The target is a carboxypeptidase regulatory-like domain-containing protein from Conchiformibius steedae, possibly a single domain of it. Its site combines strand residues with neighboring loops, presenting exposed backbone, small nonpolar patches and a few charges.

Target sequence: MSLRLPRRAAVSSRYSGRGYIAGTGAGIVTVNGIPARRKIYLYDCASMRCVRSTWSAADGTYRLSHLDHRRDYLLLARDYKGEYEPVAYDFVRPKVDSG

The binder is an antibody Fv, which starts as: VH: QVQLTESGPGLVAPSQSLSITCTVSGFSLTSYFVHWVRQPPGKGLEWLVVIFANGSAFYNSALKSRLSISKDNSKSQVFLKMNSLQTDDTAMYYCARLGEENYWGQGTTLTVSS VL: DIELTQSPATLSVTPGDSVSLSCRASQSVSTYLHWYQQKSHESPRLLIKYASTLDSGIPSRFSGSGSGTDFTLSINSVETEDFGMYFCQQSAGLPYTFGGGTKLEIK

This is the structural model for those sequences.
Amino acid sequence: MSLRLPRRAAVSSRYSGRGYIAGTGAGIVTVNGIPARRKIYLYDCASMRCVRSTWSAADGTYRLSHLDHRRDYLLLARDYKGEYEPVAYDFVRPKVDSG
Amino acid sequence: QVQLTESGPGLVAPSQSLSITCTVSGFSLTSYFVHWVRQPPGKGLEWLVVIFANGSAFYNSALKSRLSISKDNSKSQVFLKMNSLQTDDTAMYYCARLGEENYWGQGTTLTVSS
Amino acid sequence: DIELTQSPATLSVTPGDSVSLSCRASQSVSTYLHWYQQKSHESPRLLIKYASTLDSGIPSRFSGSGSGTDFTLSINSVETEDFGMYFCQQSAGLPYTFGGGTKLEIK
């Protein structure tokens, strides 16, 4: 049985807030170590609902903004061309801007 | 505390080569990119090149034939080289860490004059 | 390359006025657009990152909006320290590119 994850983000205020998840430097999206533009999906760990999606920039950086920072998320970066395996990061907690 | 500091020759004759060093502190070159950006006097900003954490690079295509970038992770130094200098390469040269937190060096002036 | 077109080229205002600066991208940059201030003989200073997020230490009179191709930097009640050059910059594509700038000057 294959597991299928939703890829369309549901709009809900319960996932909204002041938090962000960003990939910069060593945390960027890469393919075989080369920075790459990939579709990123963010899932609430508790419900497994897709709450956000974005494309990484050409240099592999990304930012997912306006997140409820009190939740843990699963981040999935996917090669929609099917050439490379997806990369997942579990239990990602958003940061809040100190500003 | 994150700092970037450029050092270069100041004055260089046309057709010669340039080498500018960016010395960084407060972060590892294995974790963050470094960008080079230049600004001719009284003009806007021109992005030149990035060196990625893994050492690969992407160059501004207009300058790619004359630019090279490298780094020494253990010395926290990034090196920019430019060949075949002309007077229109006269500019302030900045190194910068760009991203969620943004840090610029103070810049080093390059004047290309005979 | 993604071209950024800033307008107007110059804004002449009196302190206390509110102003908006425009940046338009030749193709979508999503929210990967950033705003800088630069005063004479200084390095650029980041104001707004990712279209609308204020950088740490930047006064709340600055705000940013937009996504895709059209972006705005707003300054509510300009102060004398705000005069100088303003640049937008995109990080969606390589090479990174900057707009030509808007000069904010005293009327």

Every structure and outcome here is a computer prediction, not a measurement. Binder residues carry H: or L: for the heavy or light chain, and target residues have no prefix. Numbering runs sequentially along each chain rather than following an antibody scheme.

At the outset, the heavy chain meets G25, A26, I28, G33 and P35, and the light chain lies along W55, A57 and A58. Both reach D59 and R63.

## Variant 1

With H:F33H, H:A53K and L:T31E, the modelled interface deteriorates sharply. H:F33, in CDR-H1, rests against G25, I28, D59 and T61, while the other two positions have no consistent contact. The variant cannot be placed reliably on the target, and the smaller, more polar ring cannot be judged apart from the two added charges.

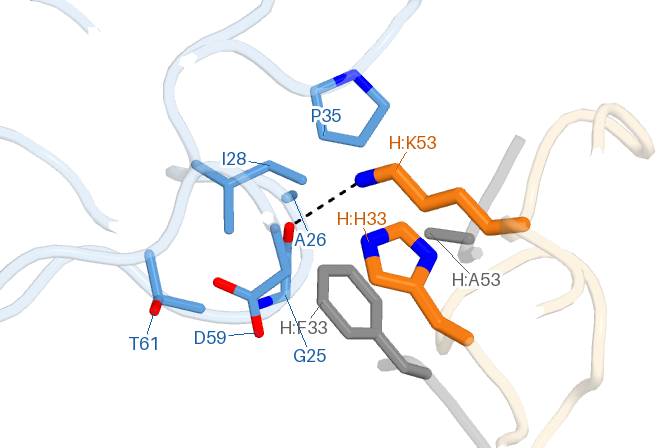
H:F33H and H:A53K near G25, A26, I28 and D59, with old side chains in gray, new ones in orange and target residues in blue. Here and below, any dashes link polar atoms that lie close in one sampled model; the text follows the consensus of the predictions, so the two can differ.

## Variant 2

The combination of H:F52L, L:S56N and L:G93V scores far below the starting design. H:F52, in CDR-H2, lies against P35 and D59, whereas L:S56 only grazes S98 and G99, and L:G93 brushes A58. No dependable complex emerges. Aromatic rings pair well with proline, so leucine may be a poorer partner, though either light-chain replacement could also contribute.

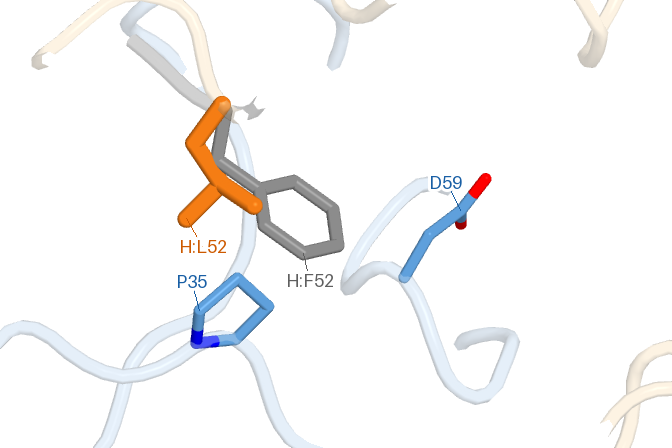
H:F52L beside P35 and D59.

## Variant 3

Together, H:E100K, L:T53W and L:L94K are predicted to diminish binding greatly. H:E100, in CDR-H3, forms a salt bridge with R63, L:T53 lies at the edge of R63 and D97, and L:L94 covers A58 and D59. The new arrangement is uncertain. Lysine facing R63 would turn attraction into repulsion, one plausible cause among three substantial changes.

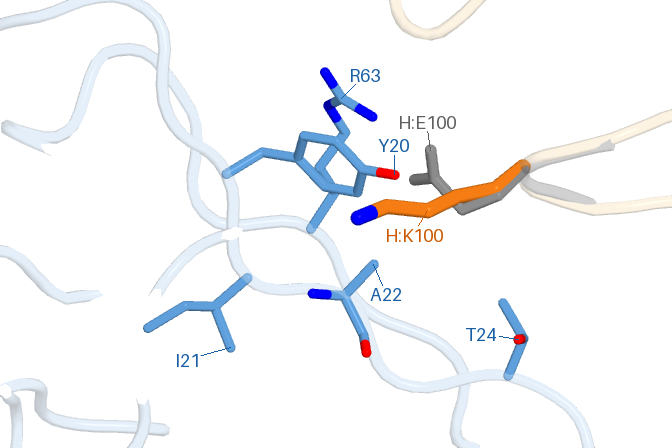
H:E100K near Y20, A22 and R63, with the variant laid onto the earlier design's pose.

## Variant 4

L:Y50F alone is computed to be highly unfavorable. This CDR-L2 tyrosine leans on R63, and phenylalanine keeps the ring while dropping the hydroxyl. That hydroxyl has no identified hydrogen bond to the target, yet the variant finds no convincing placement. The contacts do not explain so large an effect.

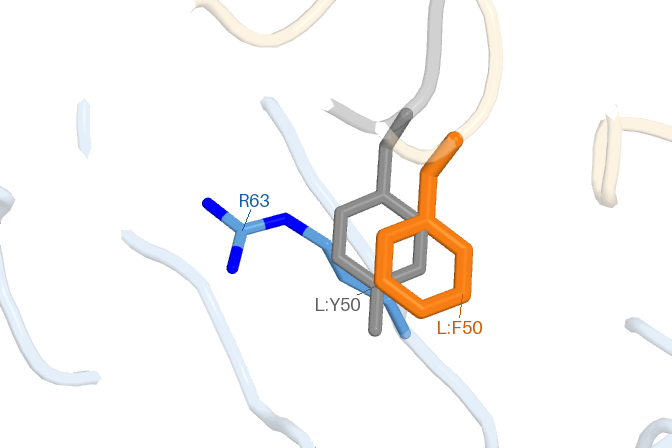
L:Y50F next to R63.

## Variant 5

Introducing L:S91D, L:G93L and L:Y96T into CDR-L3 gives a variant that scores far below the working design, still the starting Fv. L:Y96 rests on D59 and hydrogen-bonds to it, while L:S91 skims A57 and D59, and L:G93 skims A58. The new contacts cannot be trusted, but threonine probably lacks tyrosine's reach, and an aspartate near D59 could be repelled.

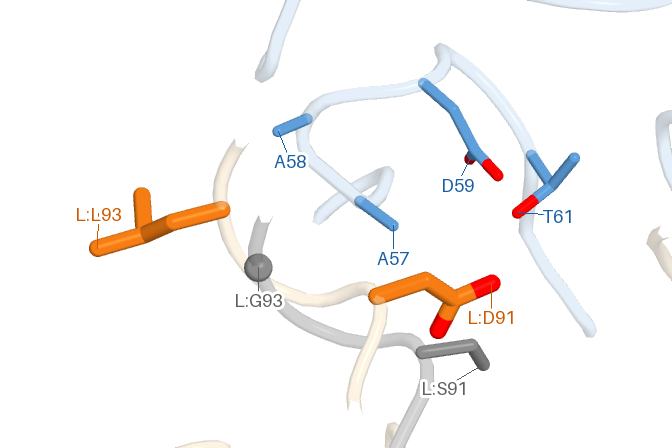
L:S91D and L:G93L near A57, A58 and D59.

## Variant 6

Under H:Y32F, H:F33S and L:Y50F, the modelled interface deteriorates severely. H:Y32 has only glancing contact with T24 and G25, but serine at H:33 removes the ring lying over G25 and I28. No clear binding mode remains. Since L:Y50F is already costly alone, the loss cannot be assigned to the heavy chain.

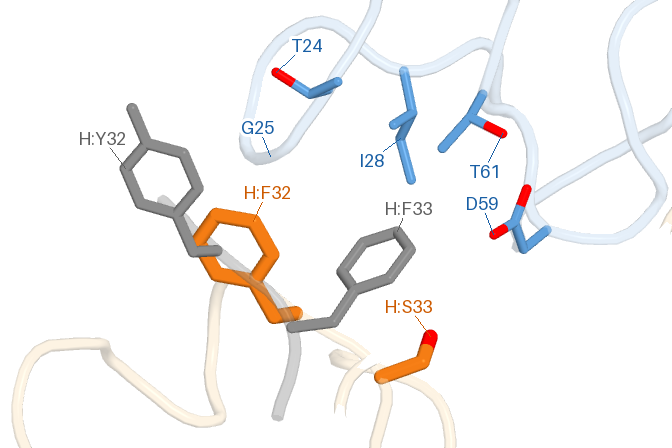
H:F33S and H:Y32F near T24, G25, I28 and D59.

## Variant 7

The single replacement L:T31I is predicted to diminish binding steeply. This CDR-L1 threonine has no lasting contact with the target, yet with nonpolar isoleucine the complex is no longer modelled with confidence. Direct contacts offer no explanation, and the starting arrangement may simply be easy to upset.

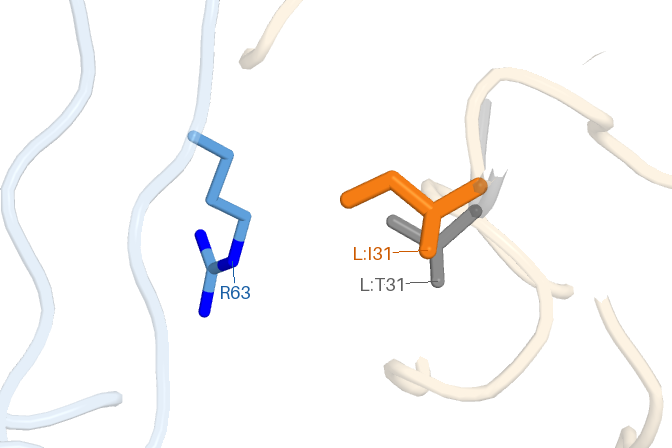
L:T31I, with R63 drawn on the target.

## Variant 8

H:S31H, H:F52Y and L:S56D are jointly computed to be very unfavorable. H:S31 hydrogen-bonds to A26 backbone to backbone, which histidine could in principle preserve, and L:S56 is peripheral. Tyrosine at H:52 adds a hydroxyl to the ring beside P35 and D59, where it may fit poorly. With no reliable complex to inspect, the cause stays open, and the starting Fv remains the working design.

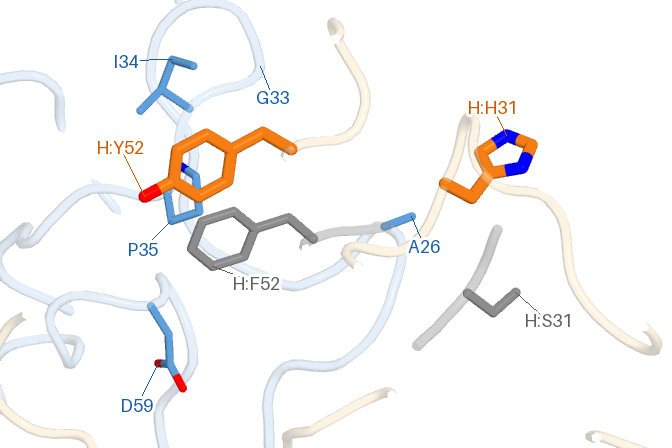
H:F52Y and H:S31H near A26, G33, P35 and D59.

## Variant 9

With H:F33H, L:Y50F and L:A92W, the modelled interface improves. L:A92, in CDR-L3, offers just a backbone hydrogen bond to A58. Tryptophan keeps that bond, spreads against R37, W55 and A57, and adds one from its backbone to R37. A broad indole suits this surface of arginine, aromatic and methyl groups.

H:H33 still meets G25 and I28 but no longer rests on D59 and T61, while L:F50 stays against R63. Both replacements appeared in earlier losses, so the tryptophan is the likeliest source of the gain, although it is never tested alone. All three enter the working design.

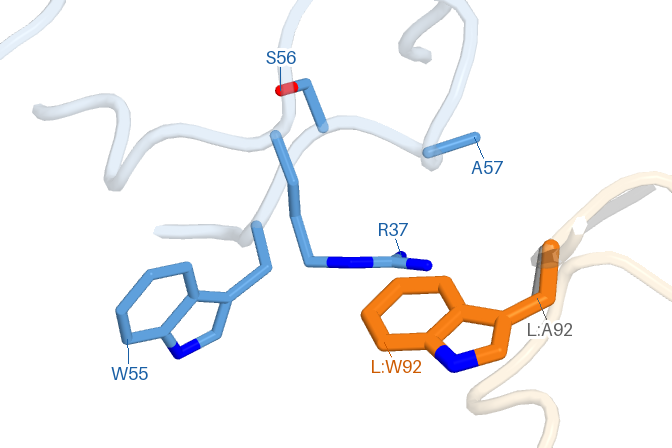
L:A92W against R37, W55 and A57.

## Variant 10

H:A53Y by itself is predicted to boost binding. The CDR-H2 alanine now just reaches G25 and A26, whereas tyrosine settles against both and against I28. Small target residues leave the loop accessible to a flat ring, which probably fills space that alanine leaves empty. Elsewhere, L:Y32 gains a hydrogen bond to the backbone of T61. The replacement is carried forward.

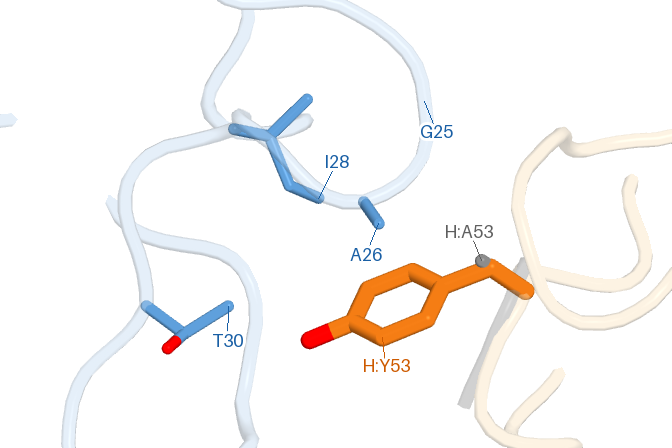
H:A53Y beside G25, A26 and I28.

## Variant 11

The set H:Y32W, H:E100N and L:L54V scores about level with the working design. H:W32 lies against T24 and G25, where tyrosine only brushes G25, but H:Y53 loses its own contact with G25. H:N100 trades the R63 salt bridge for hydrogen bonds to Y20 and R63 and removes a negative charge near D97, which now pairs with L:K49. L:54 stays clear of the target.

Gains and losses may cancel, and the salt bridge appears dispensable in this setting. None of the three is kept.

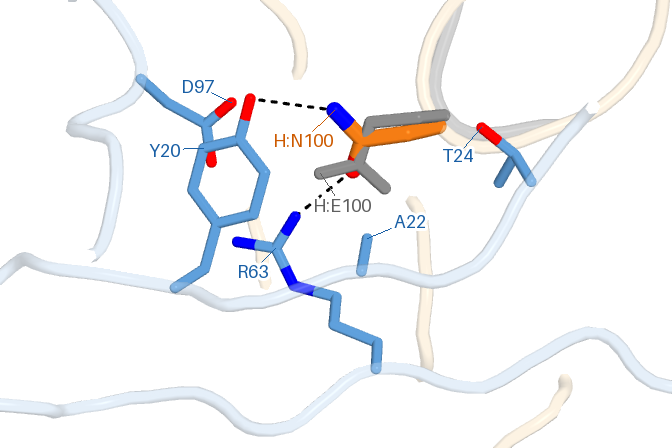
H:E100N among Y20, A22, R63 and D97.

## Variant 12

Combining H:H33L, H:F52Y and L:K49Y is computed to be strongly unfavorable. The first two alter neighboring rings that share I28, with H:H33 also meeting G25 and H:F52 covering P35 and D59. The third removes a framework positive charge near R63, seemingly a useful change, yet no credible complex forms. Disturbing both rings may outweigh any electrostatic relief.

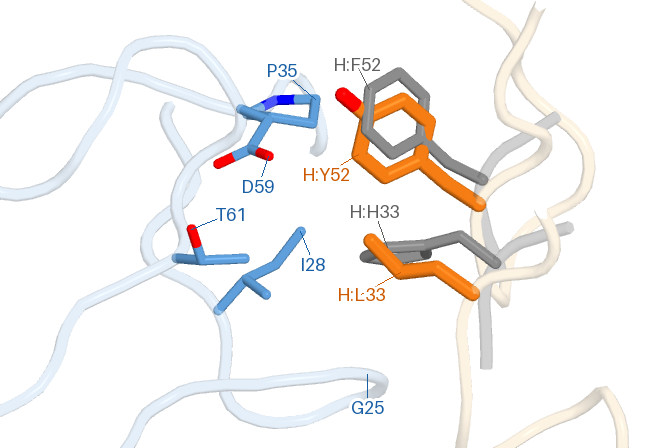
H:F52Y and H:H33L around G25, I28, P35 and D59.

## Variant 13

The modelled interface deteriorates drastically with H:F52E, H:S56M and H:E100Q. Glutamate at H:52 exchanges the ring on I28 and P35 for a negative charge close to D59. H:S56 is only at the fringe of P35, and glutamine at H:100 gives up the R63 salt bridge. The variant's position is unresolved, but since a neutral amide at H:100 is tolerated in variant 11, H:F52E is the stronger suspect.

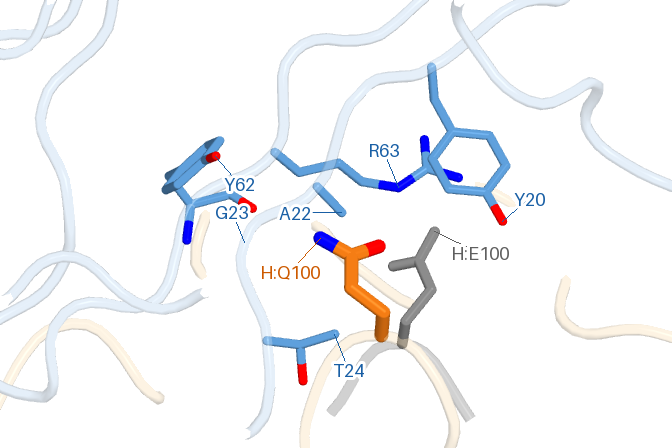
H:E100Q near Y20, A22 and R63, with the variant superimposed on the earlier design's pose.

## Variant 14

With H:S31L, L:S30D and L:S91G, the variant scores above the working design. H:L31 retains the backbone hydrogen bond to A26, L:D30 comes into faint contact with T54, and L:G91 skirts A57 and D59 as serine does. These small differences do not account for the gain, and no replacement can be credited individually. All three are carried forward.

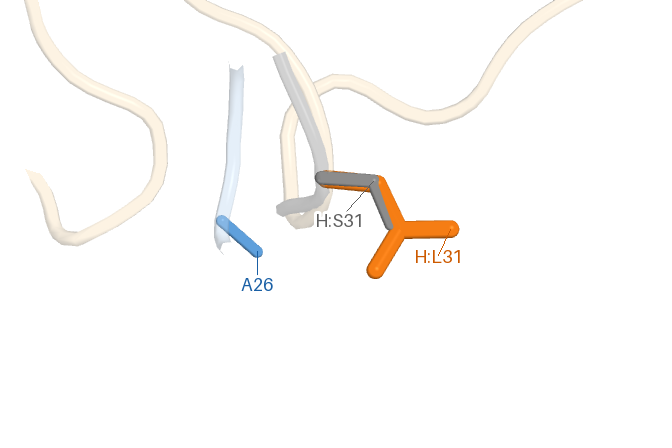
H:S31L next to A26.

## Variant 15

H:F52Y, H:E100D and L:F50Y are together predicted to diminish binding. H:Y52 keeps P35 and D59 but loses I28. The shorter H:D100 preserves the R63 salt bridge while shifting from Y20 to A22. L:Y50 touches Y62 as well as R63, but a hydrogen bond that L:T53 makes to R63 in the working design disappears. The lost contacts may outweigh the new ones, and the working design stands.

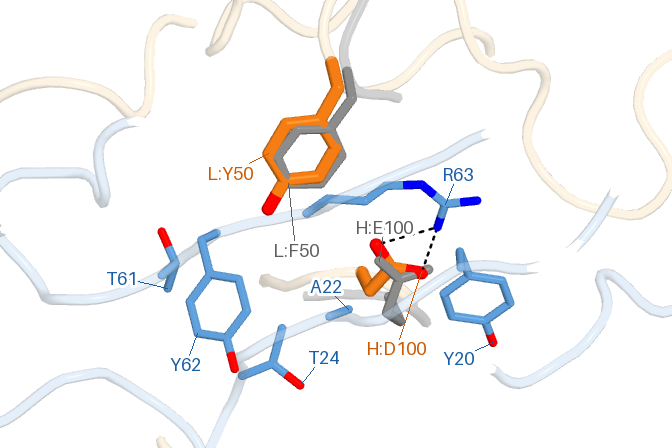
H:E100D and L:F50Y around Y20, A22, Y62 and R63.

## The resulting design

The best design overall is variant 14, carrying H:S31L, H:F33H, H:A53Y, L:S30D, L:Y50F, L:S91G and L:A92W. It scores far above the start, and its modelled interface is moderately confident.

Final sequence: VH: QVQLTESGPGLVAPSQSLSITCTVSGFSLTLYHVHWVRQPPGKGLEWLVVIFYNGSAFYNSALKSRLSISKDNSKSQVFLKMNSLQTDDTAMYYCARLGEENYWGQGTTLTVSS VL: DIELTQSPATLSVTPGDSVSLSCRASQSVDTYLHWYQQKSHESPRLLIKFASTLDSGIPSRFSGSGSGTDFTLSINSVETEDFGMYFCQQGWGLPYTFGGGTKLEIK

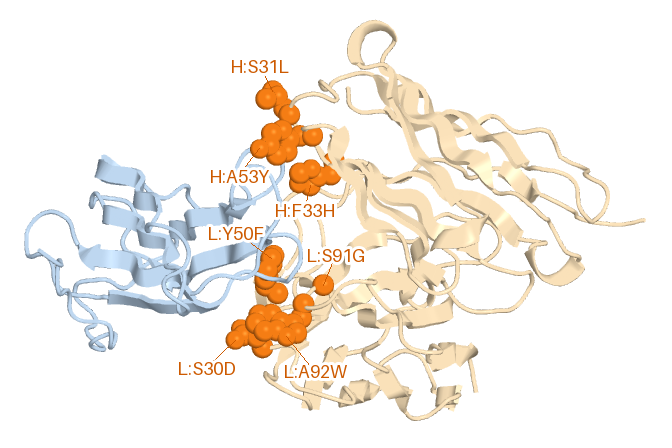
The whole final complex, with the target in pale blue, the binder in pale orange and side chains that differ from the start as orange spheres.

## What the target asks of a binder

The predictions favor aromatic cover on two patches. Tyrosine at H:53 covers G25, A26 and I28, the only gain traced to a single replacement. Beside it, histidine at H:33 hydrogen-bonds to the G25 backbone and phenylalanine at H:52 spans I28, P35 and D59. On the other patch, tryptophan at L:92 covers R37, W55 and A57.

Hydrogen bonds to exposed target backbone surround these rings, from H:L31 to A26, H:N54 to G33, L:Y32 to W55 and T61, and L:W92 to A58. D59 is met by the hydrogen-bonding L:Y96 and the nonpolar L:L94. R63 is matched by a ring at L:50, threonine at L:53 and glutamate at H:100, where asparagine also appears workable.

The predictions argue against replacing H:F52, shortening L:Y96, placing a positive charge at H:100 or adding acids near D59, though each was tried only alongside other changes. They also favor leaving L:T31 alone despite its lack of contacts. Context matters throughout, since L:Y50F is very costly in the starting Fv yet belongs to the best design.